The target is a HIT domain-containing protein from the Terrabacteria group. Its binding site combines an N-terminal strand, open to backbone pairing, with a largely nonpolar patch formed by a second strand and the C-terminal helix.

Target sequence: MQNITPFEAQVYIEIEFANMTHTGNVANNRNVTLFVKDEVCRRQKKNLAPTAMGGELLDAFGIAIAELPASKLVLFKEQSHRGRVIVASKHHVSESVDLPDEERAAFLDDVNHVAKALHEAFHPDKINYGAYGDDGHHLHFHLCPKYRNGFEWKTVFAMNPDRVYLDASQYRELAQAIIQHL

Starting design, a 63-residue minibinder with three strands and a helix: PKRSEDTRFHAFIVYFDEGDDIDGFVTITFIDDDGKFHAFMFDIDENFTLDDLFAYVEEIHNL

In silico complex, binder last:
């Protein structure tokens, strides 16, 4: 009878706010088309979206907290580097070279946008960027804030140090800090 | 944010399990008619429904 983990599930929901004349009714005479990418897709391992988007792997290492124009922003569960996130492409590609020019530019703009938010939220001395993973099937960047003379300063950051995990309120605080500066 | 003919909102709902209770948050994002990105975060509990989500989206859309 051991303690359960600090979090149990994440749900991704996409809502499309459609033209007032073509969708269902909402209290303010507005029509809303709900498009939901249901958590249920994960139970369908044959379903393309969660696995192809790196959903199950990212769920093991992170908490998806925001949709960006060309990516998903994922808060890394291991927080030896305070504010560490992953920016994962929305497309089923292995590397940035596989993206068409316009989509690649948008993805890298997202990386830069997140880096700016991390600087504003956490004031790191430097952010390290890494796109690693020989067995990875999905383009993603680690954005790893580093603090002078802190953990792994002047060395290469580990893919998973497996040292610092937070409680629910602490993860919420990190998410809020990032979201408010996006 | 300005309304467009089709504004697409995305929501991520995160629940934490701390014993018998489930607390969490929702983030809601969209791009406005000028191409500007917007992000909002709200606390939620186990009673959070799709109707509550729609209410948040409506409030944001009218800002």
């Amino acid at each position: 009878m051991q303690n359960i983990t600090p979090f149990e599930a994440q749900v991704y929901i996409e809502i499309e706010f459609a033209n007032m004349t073509h969708t269902g009714n909402v209290a303010n005479n507005r029509n809303v088309t709900l498009f939901v990418k249901d958590e249920v897709c994960r139970r369908q391992k044959k379903n393309l979206a969660p696995t192809a988007m790196g959903g199950e792997l990212l769920d093991a290492f992170g908490i998806a907290i925001a949709e960006l124009p060309a990516s998903k922003l994922v808060l890394f569960k291991e927080q030896s580097h305070r504010g560490r996130v992953i920016v994962a492409s929305k497309h089923h590609v292995s590397e940035s070279v596989d993206l068409p020019d316009e989509e690649r530019a948008a993805f890298l703009d997202d990386v830069n946008h997140v880096a700016k938010a991390l600087h504003e939220a956490f004031h790191p001395d430097k952010i390290n960027y890494g796109a690693y993973g020989d067995d990875g099937h999905h383009l993603h960047f680690h954005l790893c804030p580093k603090y002078r003379n802190g953990f792994e300063w002047k060395t290469v950051f580990a893919m998973n140090p497996d040292r610092v995990y937070l409680d629910a309120s602490q993860y919420r605080e990190l998410a809020q800090a990032i979201i408010q500066h996006l | 944010p300005k309304r467009s003919e089709d504004t697409r909102f995305h929501a991520f709902i995160v629940y934490f399990d701390e014993g018998d209770d489930i607390d969490g948050f929702v983030t809601i994002t969209f791009i406005d008619d000028d191409g500007k990105f917007h992000a909002f975060m709200f606390d939620i509990d186990e009673n959070f429904t799709l109707d509550d989500l729609f209410a948040y989206v409506e409030e944001i859309h009218n800002l």

Structures and outcomes alike are computed: a prediction, not an assay, decides each verdict.

Round 1 is F9Y+I31A. Put simply, the binder is predicted to stick about as before. On its first strand, Tyr9 keeps the aromatic contact with target Phe17 but loses backbone pairing with target Ile15. On its second, the shorter Ala31 lets go of target Pro69. The start remains the working design.

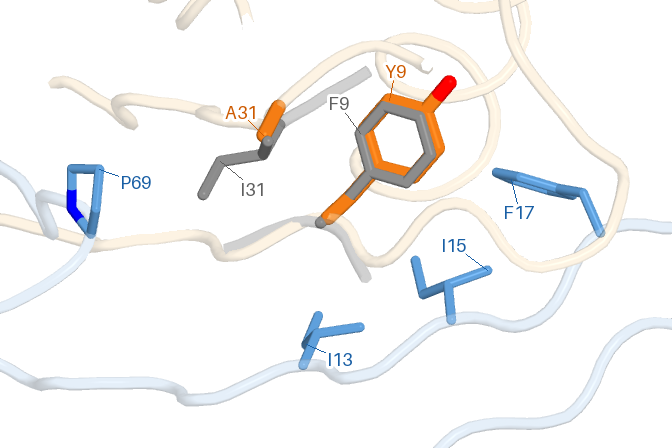
F9Y+I31A with target Ile13, Ile15, Phe17 and Pro69; old side chains are gray, new ones orange and target residues blue. Throughout, dashed lines are the polar contacts of just the one model drawn; the discussion ignores those that don't recur across predictions.

In round 2, A11L appears detrimental to predicted binding. Binder Ala11 pairs with the backbone of target Ile13, whereas leucine only rests against that residue. The pose shifts, suggesting that the extra bulk disturbs the strand pairing. Alanine stays.

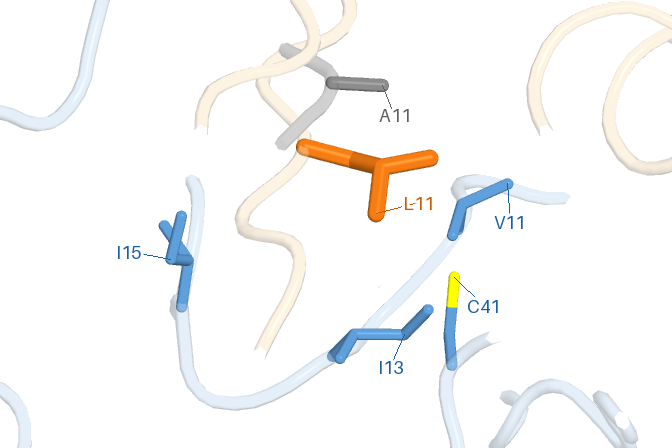
A11L with target Val11, Ile13, Ile15 and Cys41.

The short version for round 3, M41H: much worse predicted binding. Met41, on the binder's third strand, lies along the target helix at Arg172, Ala175, Gln176 and Ile179. Histidine loses the first two and picks up target Gln180. A rigid, polar ring probably fits this surface less well than flexible, nonpolar methionine, which is retained.

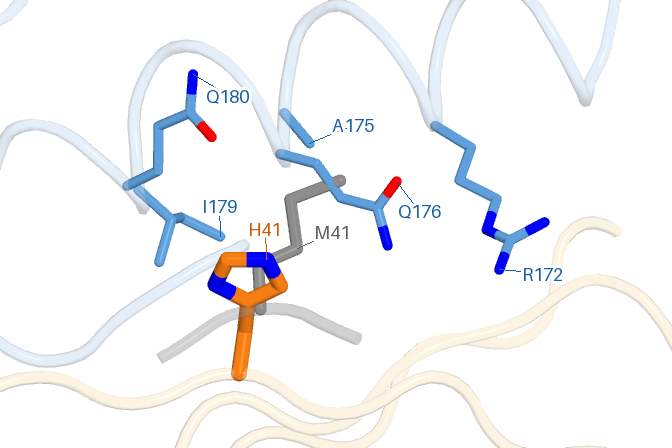
M41H with target Arg172, Ala175, Gln176, Ile179 and Gln180.

Checked in silico, round 4's L53M looks like a downgrade. From the binder helix, Leu53 meets target Ile13 and Ile15, while methionine finds no lasting partner in a shifted pose. Leucine's branched shape may fit better here, and it stays.

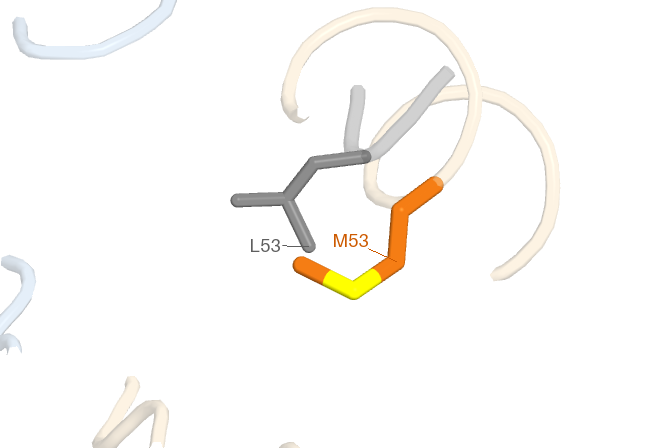
L53M, with the old binder overlaid on the new pose.

Round 5's variant, T7V, is predicted to preserve affinity. Binder loop residue Thr7 pairs with the backbone of target Phe17, which valine only grazes. A new salt bridge from binder Arg8 to target Glu16 may compensate. The mutation is not kept.

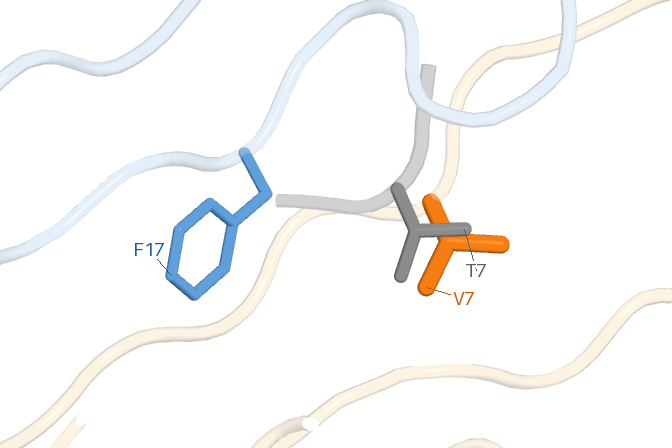
T7V with target Phe17.

Per the model, F12T in round 6 probably enhances recognition of the target. Phe12, on the binder's first strand, spreads over target Tyr12, Ala64 through Glu67, and Lys72. Threonine covers less, keeping target Tyr12, Ile65 and Ala66, but hydrogen-bonds to the backbone of target Glu67. The pose shifts and binder Thr27 reaches target Ala66, so shedding the ring may help the sheet settle. F12T enters the working design.

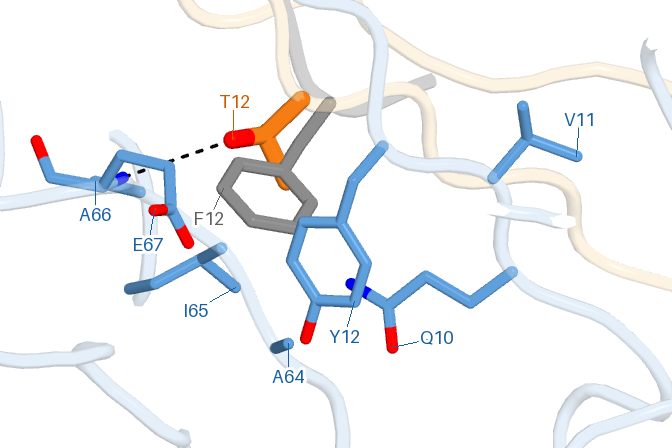
F12T with target Tyr12, Ala64, Ile65, Ala66 and Glu67.

Round 7 is R8Y+E58S. Put simply, the modelled grip is about the same. Binder Arg8 gives up its salt bridge with target Glu16, and tyrosine instead meets the aromatic target residues Tyr12 and Phe35 in a shifted pose. Binder position 58 has no stable contact before or after. Neither mutation is carried forward.

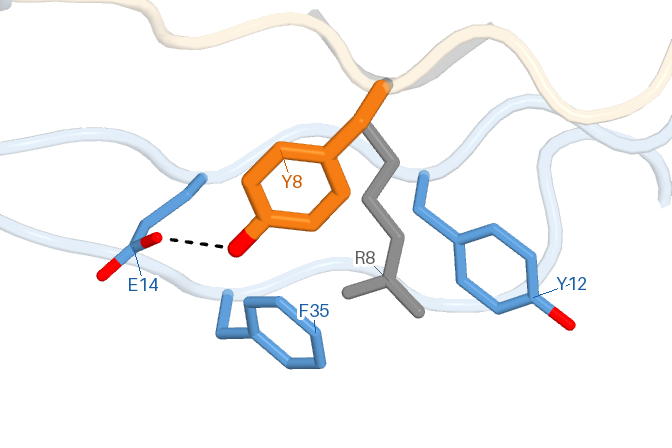
R8Y with target Tyr12, Glu14 and Phe35, the old binder overlaid on the new pose.

In round 8, F48I appears inconsequential for predicted binding and is left out. This binder loop residue stops packing against target Leu48 but keeps their backbone hydrogen bond, which needs no aromatic ring.

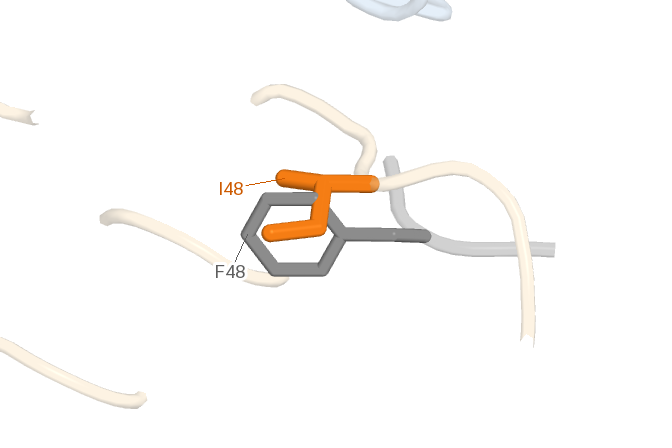
F48I, with the old binder overlaid on the new pose.

The short version for round 9, H10R: likely no change in computed binding. On the binder's first strand, both side chains lie against target Glu14 and Glu67. Arginine turns a hydrogen bond with the former into a salt bridge, but its charge also approaches target Lys90, possibly cancelling the gain. Histidine stays.

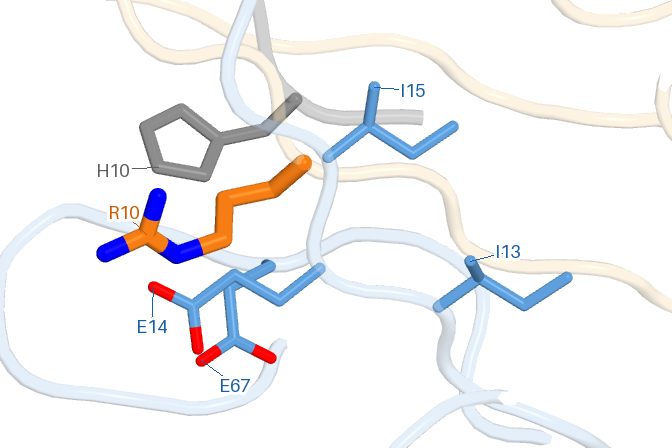
H10R with target Ile13, Glu14, Ile15 and Glu67.

Checked in silico, round 10's N62F looks like a wash and is dropped. At the end of the binder helix, neither side chain holds on to the target.

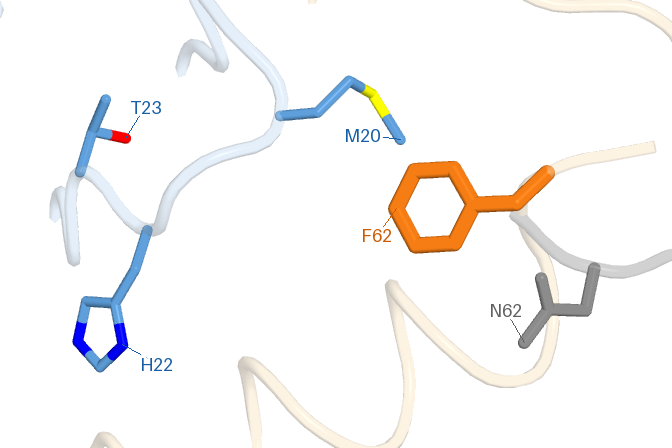
N62F with target Met20, His22 and Thr23.

Round 11's variant, E18M, is modelled as affinity-preserving. At the end of the binder's first strand, methionine still touches target Ala168 but loses the hydrogen bond to its backbone, so that bond seems dispensable. The working design is unchanged.

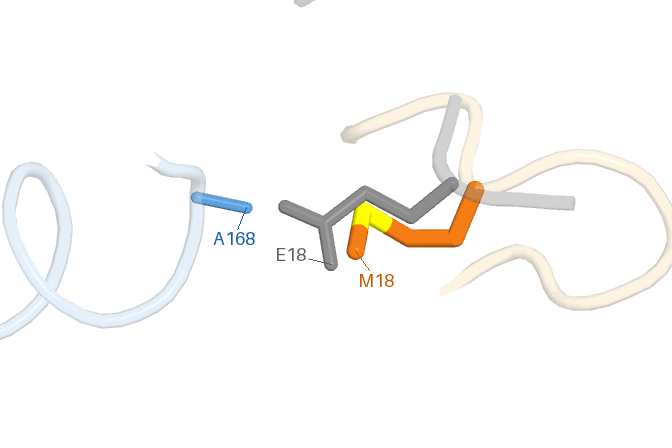
E18M with target Ala168, the old binder overlaid on the new pose.

Per the model, D6M+F37R in round 12 probably leaves recognition intact. Binder loop position 6, previously unengaged, now meets target Gln10, Val11, Tyr12 and Phe35. On the binder's third strand, Arg37 exchanges phenylalanine's nonpolar contacts with target Leu68 and Leu182 for salt bridges with target Asp109 and Asp110. The pose shifts, the two effects cannot be separated, and neither mutation is kept.

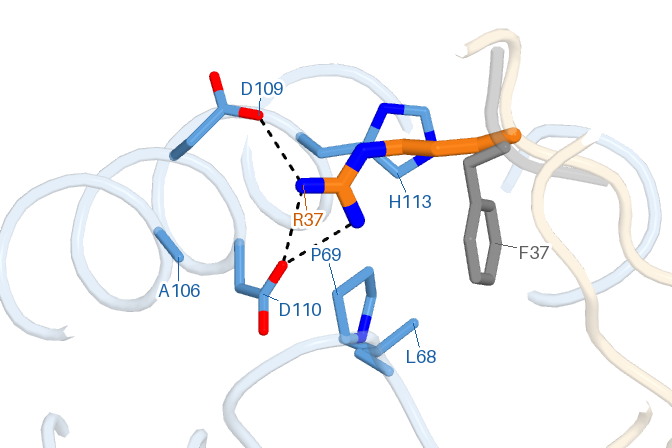
F37R with target Leu68, Pro69, Asp109, Asp110 and His113, the old binder overlaid on the new pose.

Round 13 is F9M. Put simply, the binder is expected to hold about as tightly. Its position 9 loses both the pairing with target Ile15 and the contact with target Phe17, and the contacts do not explain why this costs so little. Phenylalanine remains.

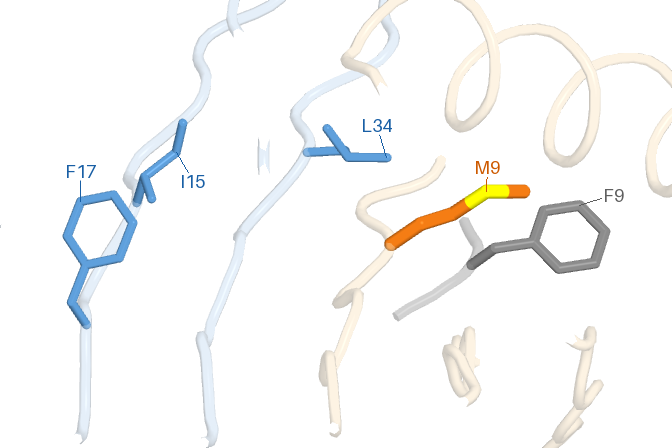
F9M with target Ile15, Phe17 and Leu34.

In round 14, T29R+L53Y appears detrimental to modelled binding. On the binder's second strand, Arg29 replaces threonine's hydrogen bond to the backbone of target Glu67 with a salt bridge to its side chain, close to the like charge of target Lys90. Binder Tyr53 keeps target Ile13 but loses leucine's contacts with target Ile15 and Leu48. Either mutation could be responsible, and both are discarded.

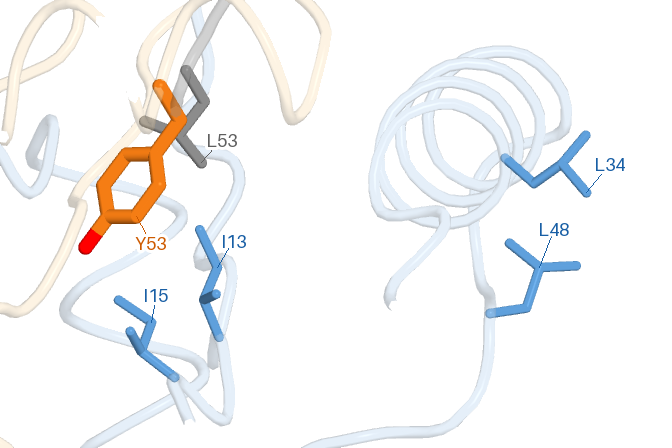
L53Y with target Ile13, Ile15, Leu34 and Leu48.

The short version for round 15, D17K: likely better binding, by prediction. Asp17, on the binder's first strand, has no stable partner. Lysine forms a salt bridge with target Glu8 and pairs with the backbone of target Glu8 and Ala9. The strand pairing also slides, so binder Phe9 now pairs with target Phe17, and binder Thr7 with target Asn19. Complementary charge plausibly anchors this arrangement. D17K joins the working design.

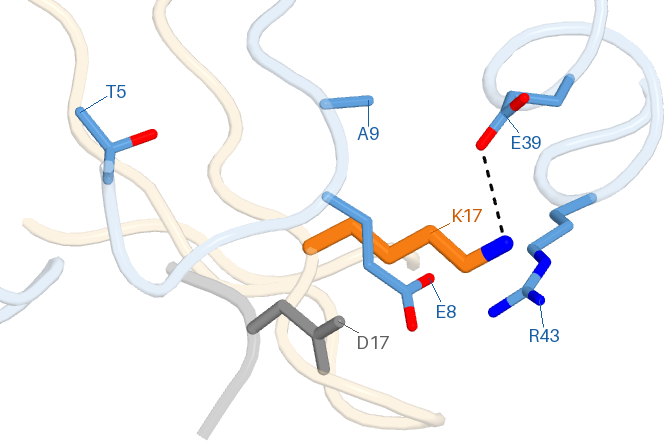
D17K with target Thr5, Glu8, Ala9, Glu39 and Arg43.

Checked in silico, round 16's R3I+T12L looks like an upgrade. Binder loop position 3 only brushes target Asn19 either way. Binder Leu12 gives up the hydrogen bond to target Glu67 but adds target Tyr12, Glu14 and Ala64 to its contacts with target Ile65 and Ala66. Leucine may fill this patch without phenylalanine's bulk, though no variant isolates its effect. Both mutations are kept.

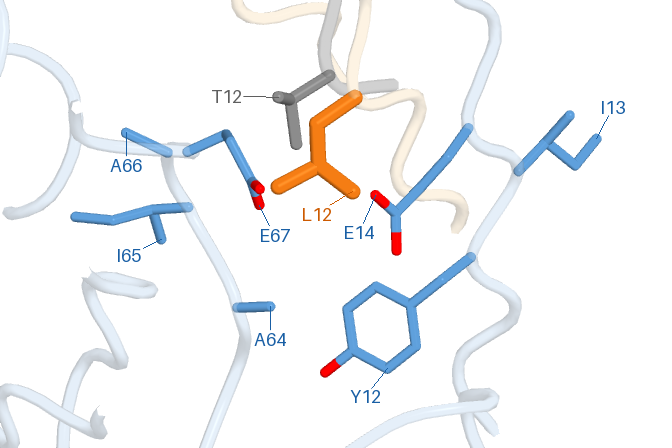
T12L with target Tyr12, Glu14, Ala64, Ile65, Ala66 and Glu67.

The best design overall is R3I+F12L+D17K relative to the start, with far better predicted binding and a confidently modelled interface: PKISEDTRFHALIVYFKEGDDIDGFVTITFIDDDGKFHAFMFDIDENFTLDDLFAYVEEIHNL

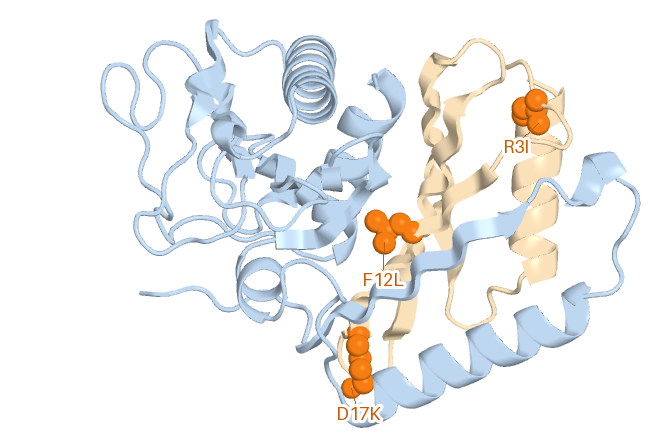
The final complex, with the target pale blue, the binder pale orange and side chains that differ from the start as orange spheres.

The predictions favor a binder whose first strand pairs along the target from Glu8 to Asn19, with a small side chain at binder position 11 and a positive one at 17, facing target Glu8. At binder position 12, over target Ile65 and Ala66, they favor something smaller than phenylalanine: threonine, or leucine as tested alongside R3I. They also favor flexible, nonpolar methionine at binder position 41 against the target's C-terminal helix, and leucine at 53 against its N-terminal strand.

Binder positions 7, 9, 10, 18, 48 and 62 tolerate the single mutations tried, with no clear predicted gain, and an added salt bridge does not always help. The changes to avoid are leucine at 11, methionine at 53, the T29R+L53Y pair and, above all, histidine at 41.